# Designing a minibinder against archaeal ribonuclease P protein component 2

The target is ribonuclease P protein component 2, from Archaea.

Target sequence: MSIAPTLRPNKRYIAFKVNIEGPIKTQEAVKTILREATGFFGENTASRFGLWLTEFDEEKKQGILSCNRKYKGEAVAALTLIGSVGGSDASFQVLGVSGTIKALKRKFLKDGSNMSAL

Starting binder: SAEEELEEAIRIFDELVAEGEKDVEAYYELIGILYRYVEEFPDSQLKEASKLARKLQDVIAEIEAEQEAAASQ

Predicted starting complex, target first:
Amino acid sequence: MSIAPTLRPNKRYIAFKVNIEGPIKTQEAVKTILREATGFFGENTASRFGLWLTEFDEEKKQGILSCNRKYKGEAVAALTLIGSVGGSDASFQVLGVSGTIKALKRKFLKDGSNMSAL
Amino acid sequence: SAEEELEEAIRIFDELVAEGEKDVEAYYELIGILYRYVEEFPDSQLKEASKLARKLQDVIAEIEAEQEAAASQ
Repeated sequence: MSIAPTLRPNKRYIAFKVNIEGPIKTQEAVKTILREATGFFGENTASRFGLWLTEFDEEKKQGILSCNRKYKGEAVAALTLIGSVGGSDASFQVLGVSGTIKALKRKFLKDGSNMSAL
Repeated sequence: SAEEELEEAIRIFDELVAEGEKDVEAYYELIGILYRYVEEFPDSQLKEASKLARKLQDVIAEIEAEQEAAASQ
């Protein structure tokens, strides 16, 4: 019996934390990630990464970024290249990558954070 | 305006789905519009943009899975 194509995950989920003094809001995080990715790679190229912030915990400054499986490396690079949020120095540290949010949280975000979905 | 661009992107997405569009490039162009205007969306529209982005990613994944299955026949 062959495996149906819909059982092959075409997304990856990247867990990350933000190193920044002061607070960061979810909307700031998503806007920063998309602006910086577009600035580094160009709109057409960055859109192929399929980046979107799916969850973010403002207290722990941790989140989950979705991307197309084919562009996982580029998505990690886009996060790593970010140097500021709203004019404040910042860095995005990748904690891990998984094919499902459940596995990602279990492996890399064990404390069950209060994340806001977008 | 960014509001008009988001509303148009939603309309185009619905049309592409209704027509059964299978060229993923059409859907990636809509993602590009979201990226271009993300800085200009008010918070109330950002949630709507996130819903569209999720739908776009899901449709692209479904199309790619269907095309991979067809290539395996």

All structures and binding changes described here come from computational predictions for each variant, not from measurements.

## Y35F, R36Y and L46E

The first candidate makes Y35F and R36Y in the binder's helix 2 and L46E in helix 3, and predicted binding is reduced. The model cannot place it reliably, so any explanation rests on the original contacts. Y35 lies against target L34, A46, S47, L51 and W52 and hydrogen-bonds to the L51 backbone, R36 forms a salt bridge with target E43, and L46 touches target Q27. Losing the tyrosine hydroxyl or the arginine charge could each be costly.

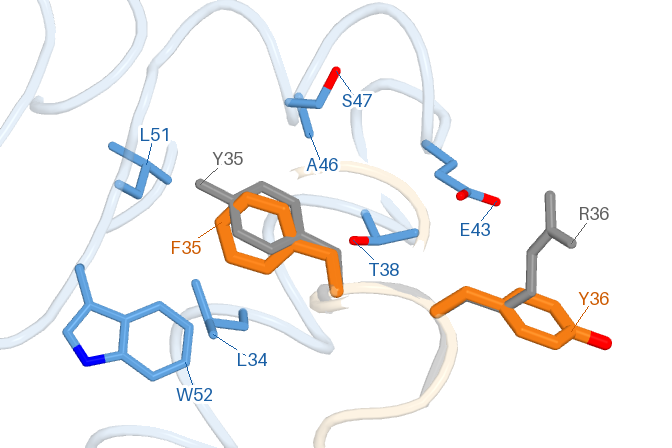
Y35F and R36Y laid onto the starting pose near target E43, L51 and W52, with old side chains gray, new ones orange and target residues blue. Throughout, dashed lines are the polar contacts of just the one model drawn; the text follows the consensus of the predictions, so the two can differ.

## E39R, D58S and A61F

With E39R in helix 2 and D58S and A61F in helix 3, the starting design becomes a poorer predicted binder. Originally, E39 pairs with target R35, D58 pairs with target K11, and A61 rests on target N10. The new pose is uncertain, but both acidic partners are gone, and an arginine at 39 would probably repel target R35.

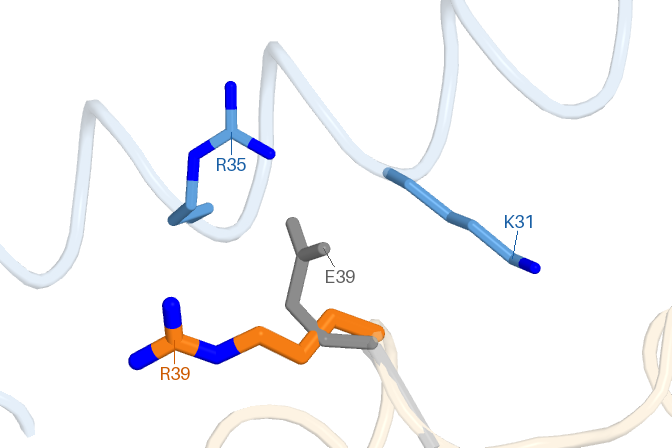
E39R beside target K31 and R35.

## Y28F and I31M

Two helix 2 substitutions, Y28F and I31M, greatly improve predicted binding. Y28 lies against target S47 and R48 and hydrogen-bonds to target N68, whereas phenylalanine keeps only the R48 contact. Methionine touches target S47 as isoleucine does. Elsewhere, binder L34 gains contact with target W52, and A61 loses a backbone hydrogen bond to target N10. The helix may settle better with flexible methionine, though the contacts hardly explain so large a gain. This candidate becomes the running best.

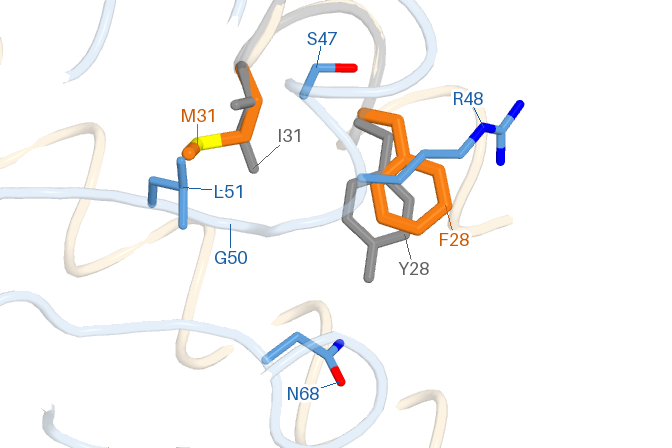
Y28F and I31M near target S47, R48 and N68.

## R36N and A61N

Adding R36N in helix 2 and A61N in helix 3 gives a far poorer predicted binder than the running best. No dependable pose emerges. Asparagine is neutral, so it cannot reproduce the salt bridge from R36 to target E43. That is a plausible cause, although the larger side chain at 61, beside target N10, may contribute.

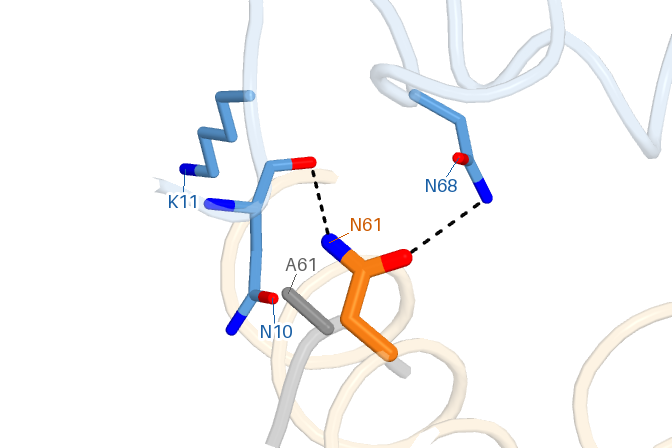
A61N near target N10, K11 and N68.

## G32S and E68R

The candidate with G32S in helix 2 and E68R in helix 3 is expected to be a much weaker binder. Glycine only grazes the target, while serine adds a hydrogen bond to target E43. At 68, a salt bridge with target R69 gives way to neighboring positive charges, and binder R54 also loses its hydrogen bond to the target L118 backbone. Repulsion probably outweighs the new bonds, including one from R68 to target N10.

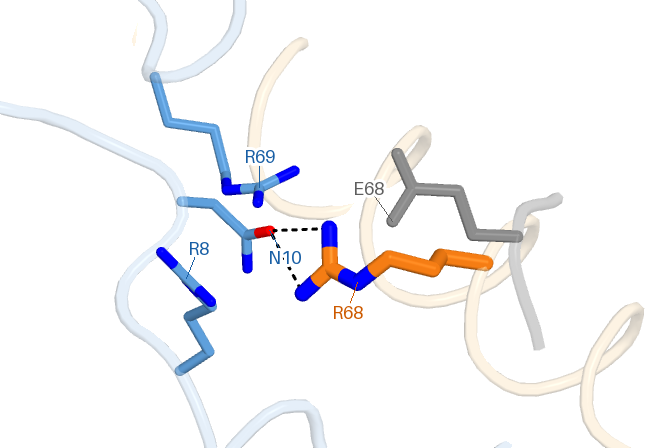
E68R among target R8, N10 and R69.

## F41Y and L46V

Predicted binding is sharply reduced by F41Y, in the loop between helices 2 and 3, together with L46V in helix 3. Where F41 only brushes target K31, Y41 makes a backbone hydrogen bond to it. Valine still touches target Q27, and binder Y35 gains contact with target T38. These contacts do not explain the drop, though valine is shorter than leucine and less suited to a helix.

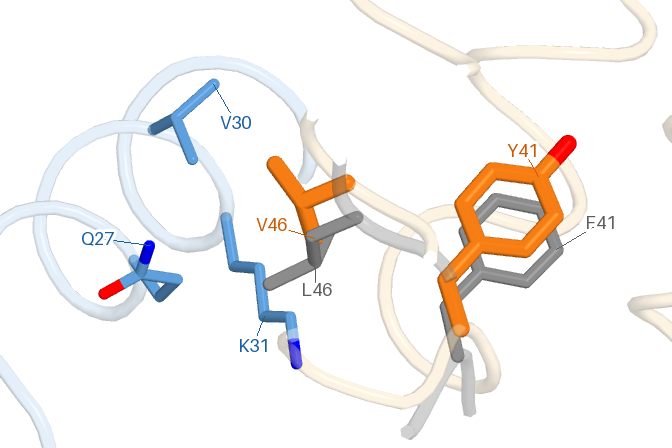
L46V and F41Y near target Q27, V30 and K31.

## E29G, E48K and R54F

Combining E29G in helix 2 with E48K and R54F in helix 3 makes a better predicted binder. Positions 29 and 48 have no lasting target contact before or after. At 54, arginine's hydrogen bond to the target L118 backbone is replaced by a ring resting on target W52 and T54. New hydrogen bonds also join the F28 backbone to target S47 and Q57 to target K11. Aromatic packing is the likeliest benefit, though it is not tested alone. All three substitutions are carried forward.

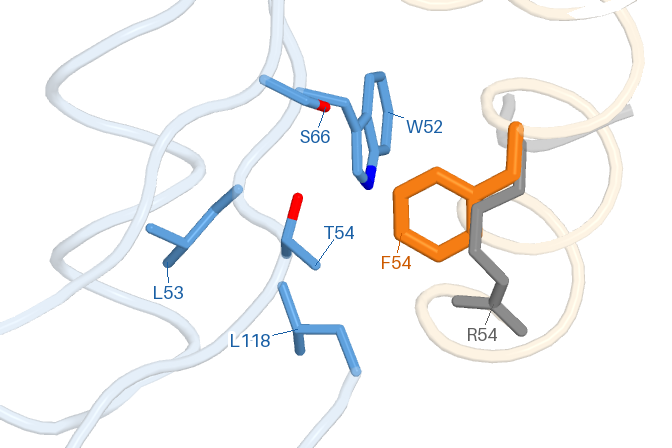
R54F with target W52, T54 and L118.

## Y35V, F41T and E68F

Next come Y35V in helix 2, F41T in the loop and E68F in helix 3, and predicted binding is greatly reduced. Valine touches only target L34, giving up tyrosine's broad packing and its bond to the target L51 backbone. Phenylalanine at 68 loses the salt bridges with target R8 and R69. Threonine preserves the backbone hydrogen bond to target K31, so the losses at 35 and 68 seem the more likely causes.

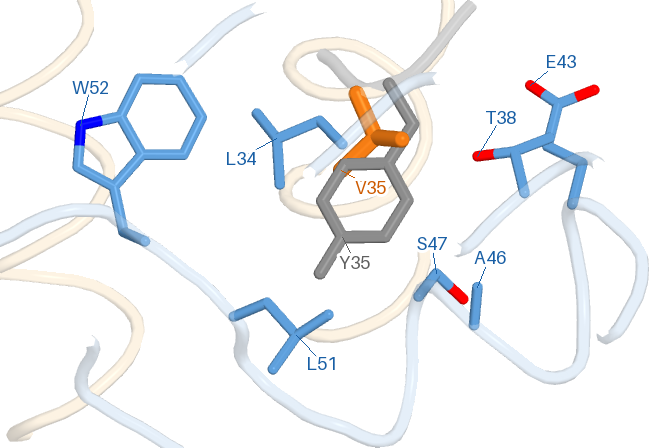
Y35V facing target L34, A46, S47, L51 and W52.

## E39D and F54L

E39D in helix 2 and F54L in helix 3 yield a poorer predicted binder. Aspartate keeps the salt bridge with target R35 but no longer packs against it. Leucine loses the ring's contacts with target W52 and T54. Charge and hydrophobic character are conserved, which suggests that reach and shape matter at one or both positions.

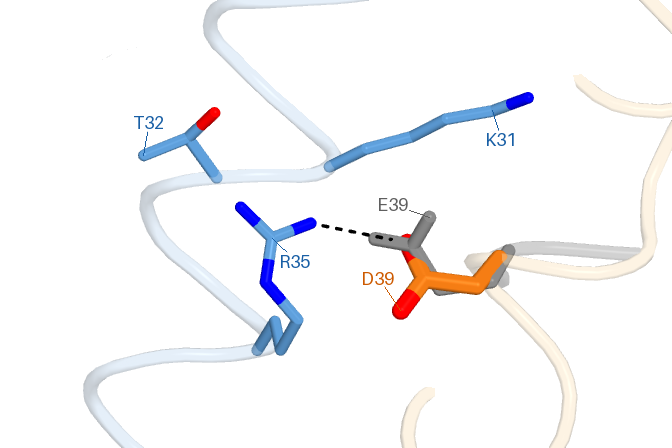
E39D near target K31, T32 and R35.

## L34F and R36H

With L34F and R36H in helix 2, the design is expected to bind much more weakly. Phenylalanine touches target W52 as leucine does, but binder Y35 loses its own contact there, perhaps crowded out by the new ring. Histidine hydrogen-bonds to target E43, yet this mostly neutral side chain does not retain arginine's salt bridge. Either change could account for the decline.

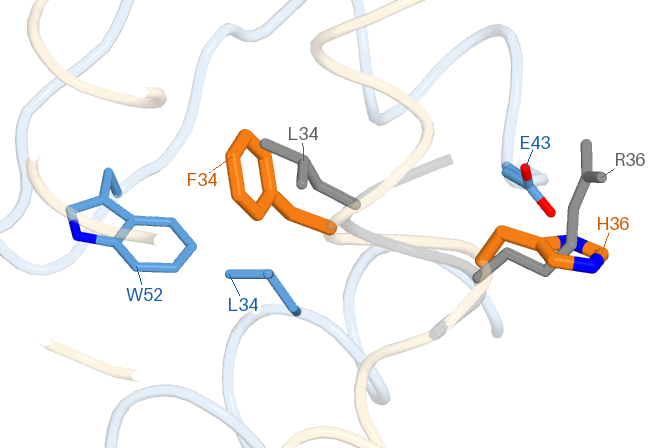
R36H and L34F with target L34, E43 and W52.

## V24L and P42D

V24L in helix 2 and P42D in the loop improve predicted binding. Neither position makes steady contact with the target, before or after. However, binder Y35 now reaches target T38, and D43 gains a hydrogen bond to target Q27. The effect is presumably indirect: leucine favors a helix more than valine does, and replacing proline may let the loop adjust. Both substitutions join the running best.

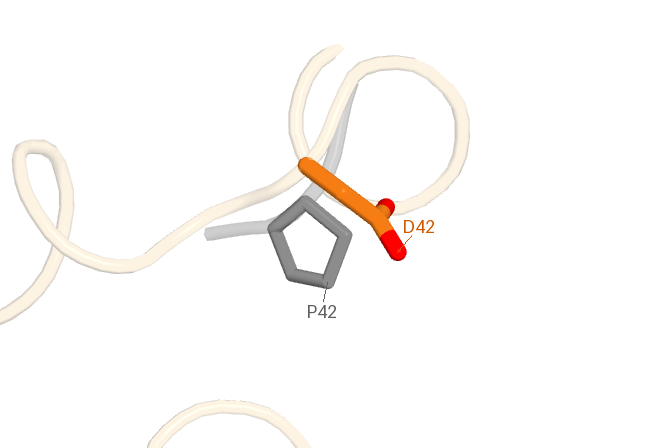
P42D, with no target residue close enough to be drawn.

## A53G and F54Q

Predicted binding is reduced when helix 3 takes A53G and F54Q. Alanine sits against target W52, which glycine scarcely reaches, and glutamine loses the ring's packing on target W52 and T54. Further along, Q57 loses its hydrogen bond to target K11. Thinner nonpolar cover over the tryptophan is a likely cause, and glycine may also loosen the helix.

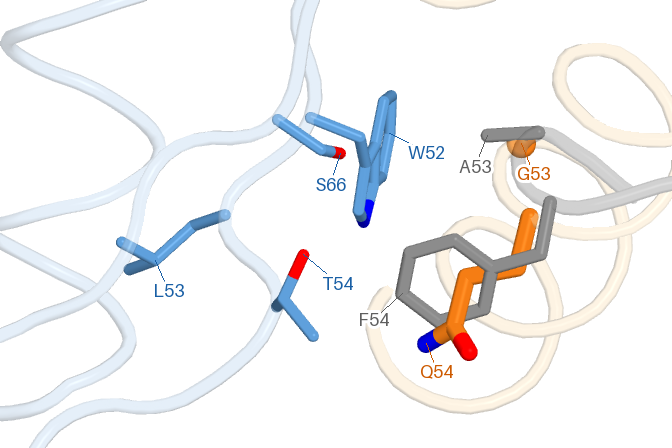
F54Q and A53G beside target W52 and T54.

## F28W, L34Y and Q57W

The candidate carrying F28W and L34Y in helix 2 and Q57W in helix 3 is a far poorer predicted binder. In the running best, F28 lies against target R48, binder L34 touches target W52, and Q57 hydrogen-bonds to target K11, S66 and the G50 backbone. The variant has no trustworthy pose. Its larger side chains may not fit, and tryptophan is unlikely to replace glutamine, which can both donate and accept hydrogen bonds.

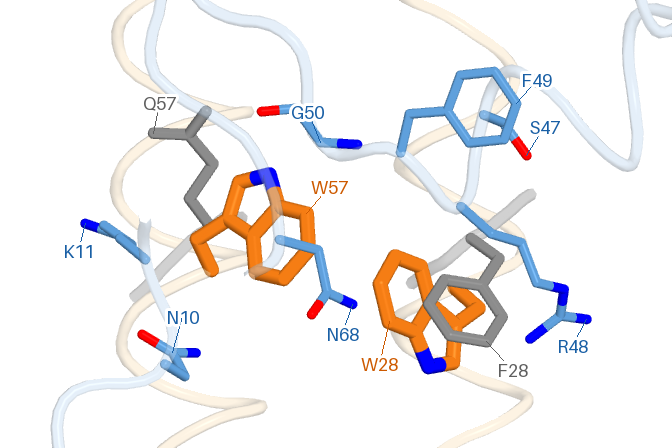
Q57W and F28W near target K11, R48 and G50.

## E64F and E68P

E64F and E68P, toward the end of helix 3, are expected to make a weaker binder. E64 forms a salt bridge with target K70 and a hydrogen bond to target N68, whereas phenylalanine merely grazes N68. Proline gives up the salt bridges to target R8 and R69 and may distort the helix. This basic patch on the target appears to prefer acidic partners.

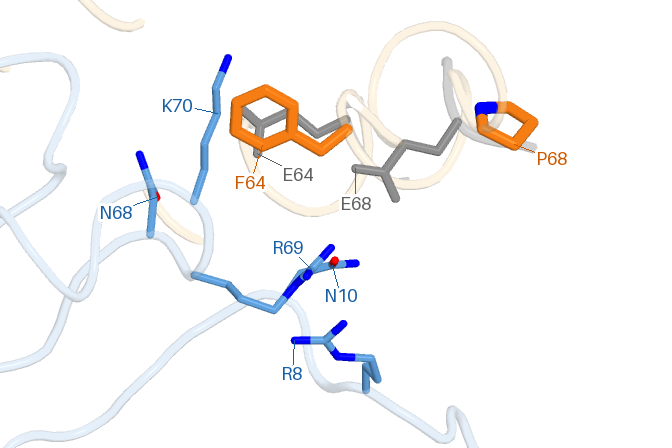
E64F and E68P near target R8, N68, R69 and K70.

## F41Y and D43T

F41Y in the loop and D43T at the start of helix 3 leave predicted binding essentially unchanged. The backbone hydrogen bond from 41 to target K31 persists, and threonine keeps a hydrogen bond to target Q27, though it loses the packing. Tolerance of F41Y here hints that L46V drives the earlier drop, although the backgrounds differ. The running best stays as it is.

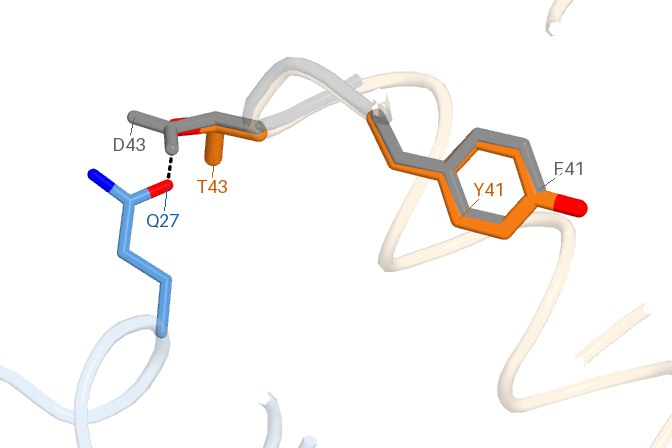
D43T and F41Y beside target Q27.

## Y35I, F54L and A61N

Y35I in helix 2, with F54L and A61N in helix 3, greatly reduces predicted binding. Isoleucine touches only target S47 and cannot make tyrosine's hydrogen bond to the target L51 backbone. Leucine again loses contact with target W52 and T54. N61 adds a backbone hydrogen bond to target N10, apparently too little to offset the loss of both aromatic rings.

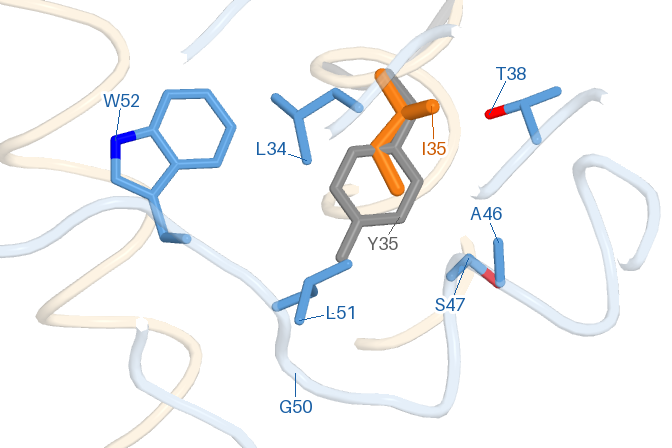
Y35I facing target L34, T38, S47, L51 and W52.

## The final design

The best design overall is the candidate that adds V24L and P42D to Y28F, I31M, E29G, E48K and R54F. It is a far better predicted binder than the starting design, and its interface is modelled with confidence.

Final sequence: SAEEELEEAIRIFDELVAEGEKDLEAYFGLMGILYRYVEEFDDSQLKKASKLAFKLQDVIAEIEAEQEAAASQ

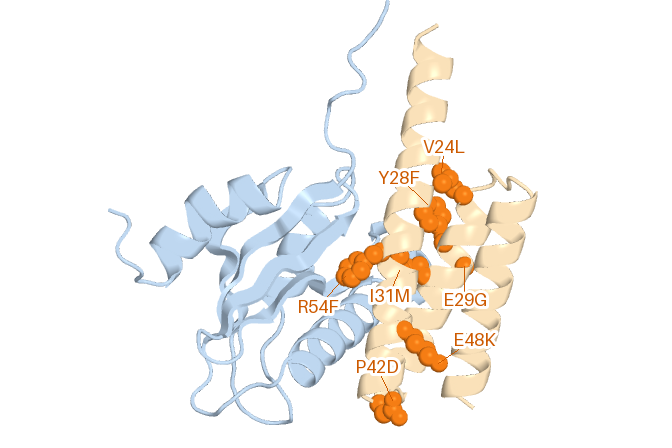
The final complex, with the target pale blue, the binder pale orange and the side chains that differ from the start as orange spheres.

## What this target wants from a binder

The predictions favor a well-packed center around target W52, covered by binder L34, Y35, A49, S50, A53 and F54. Tyrosine suits position 35, where it combines broad packing with a hydrogen bond to the target L51 backbone. Phenylalanine at 54 reaches surface that leucine and glutamine miss. F28 and M31 are favored as a pair against target R48 and S47, as are L24 and D42 away from direct contact, and leucine looks worth keeping at 46, against target Q27 and V30.

Around that center, the predictions favor complementary charges: E25 for target R48, E39 for target R35, D58 for target K11, E64 for target K70, E68 for target R8 and R69, and R36 for target E43. Glutamine at 57 supplies hydrogen bonds to target K11, G50 and S66.

Because the substitutions come in groups, these individual preferences remain inferences. With that caution, the predictions argue against shrinking the aromatics at 35 and 54, enlarging the side chains at 34 and 57, and removing or reversing the charges that pair with the target.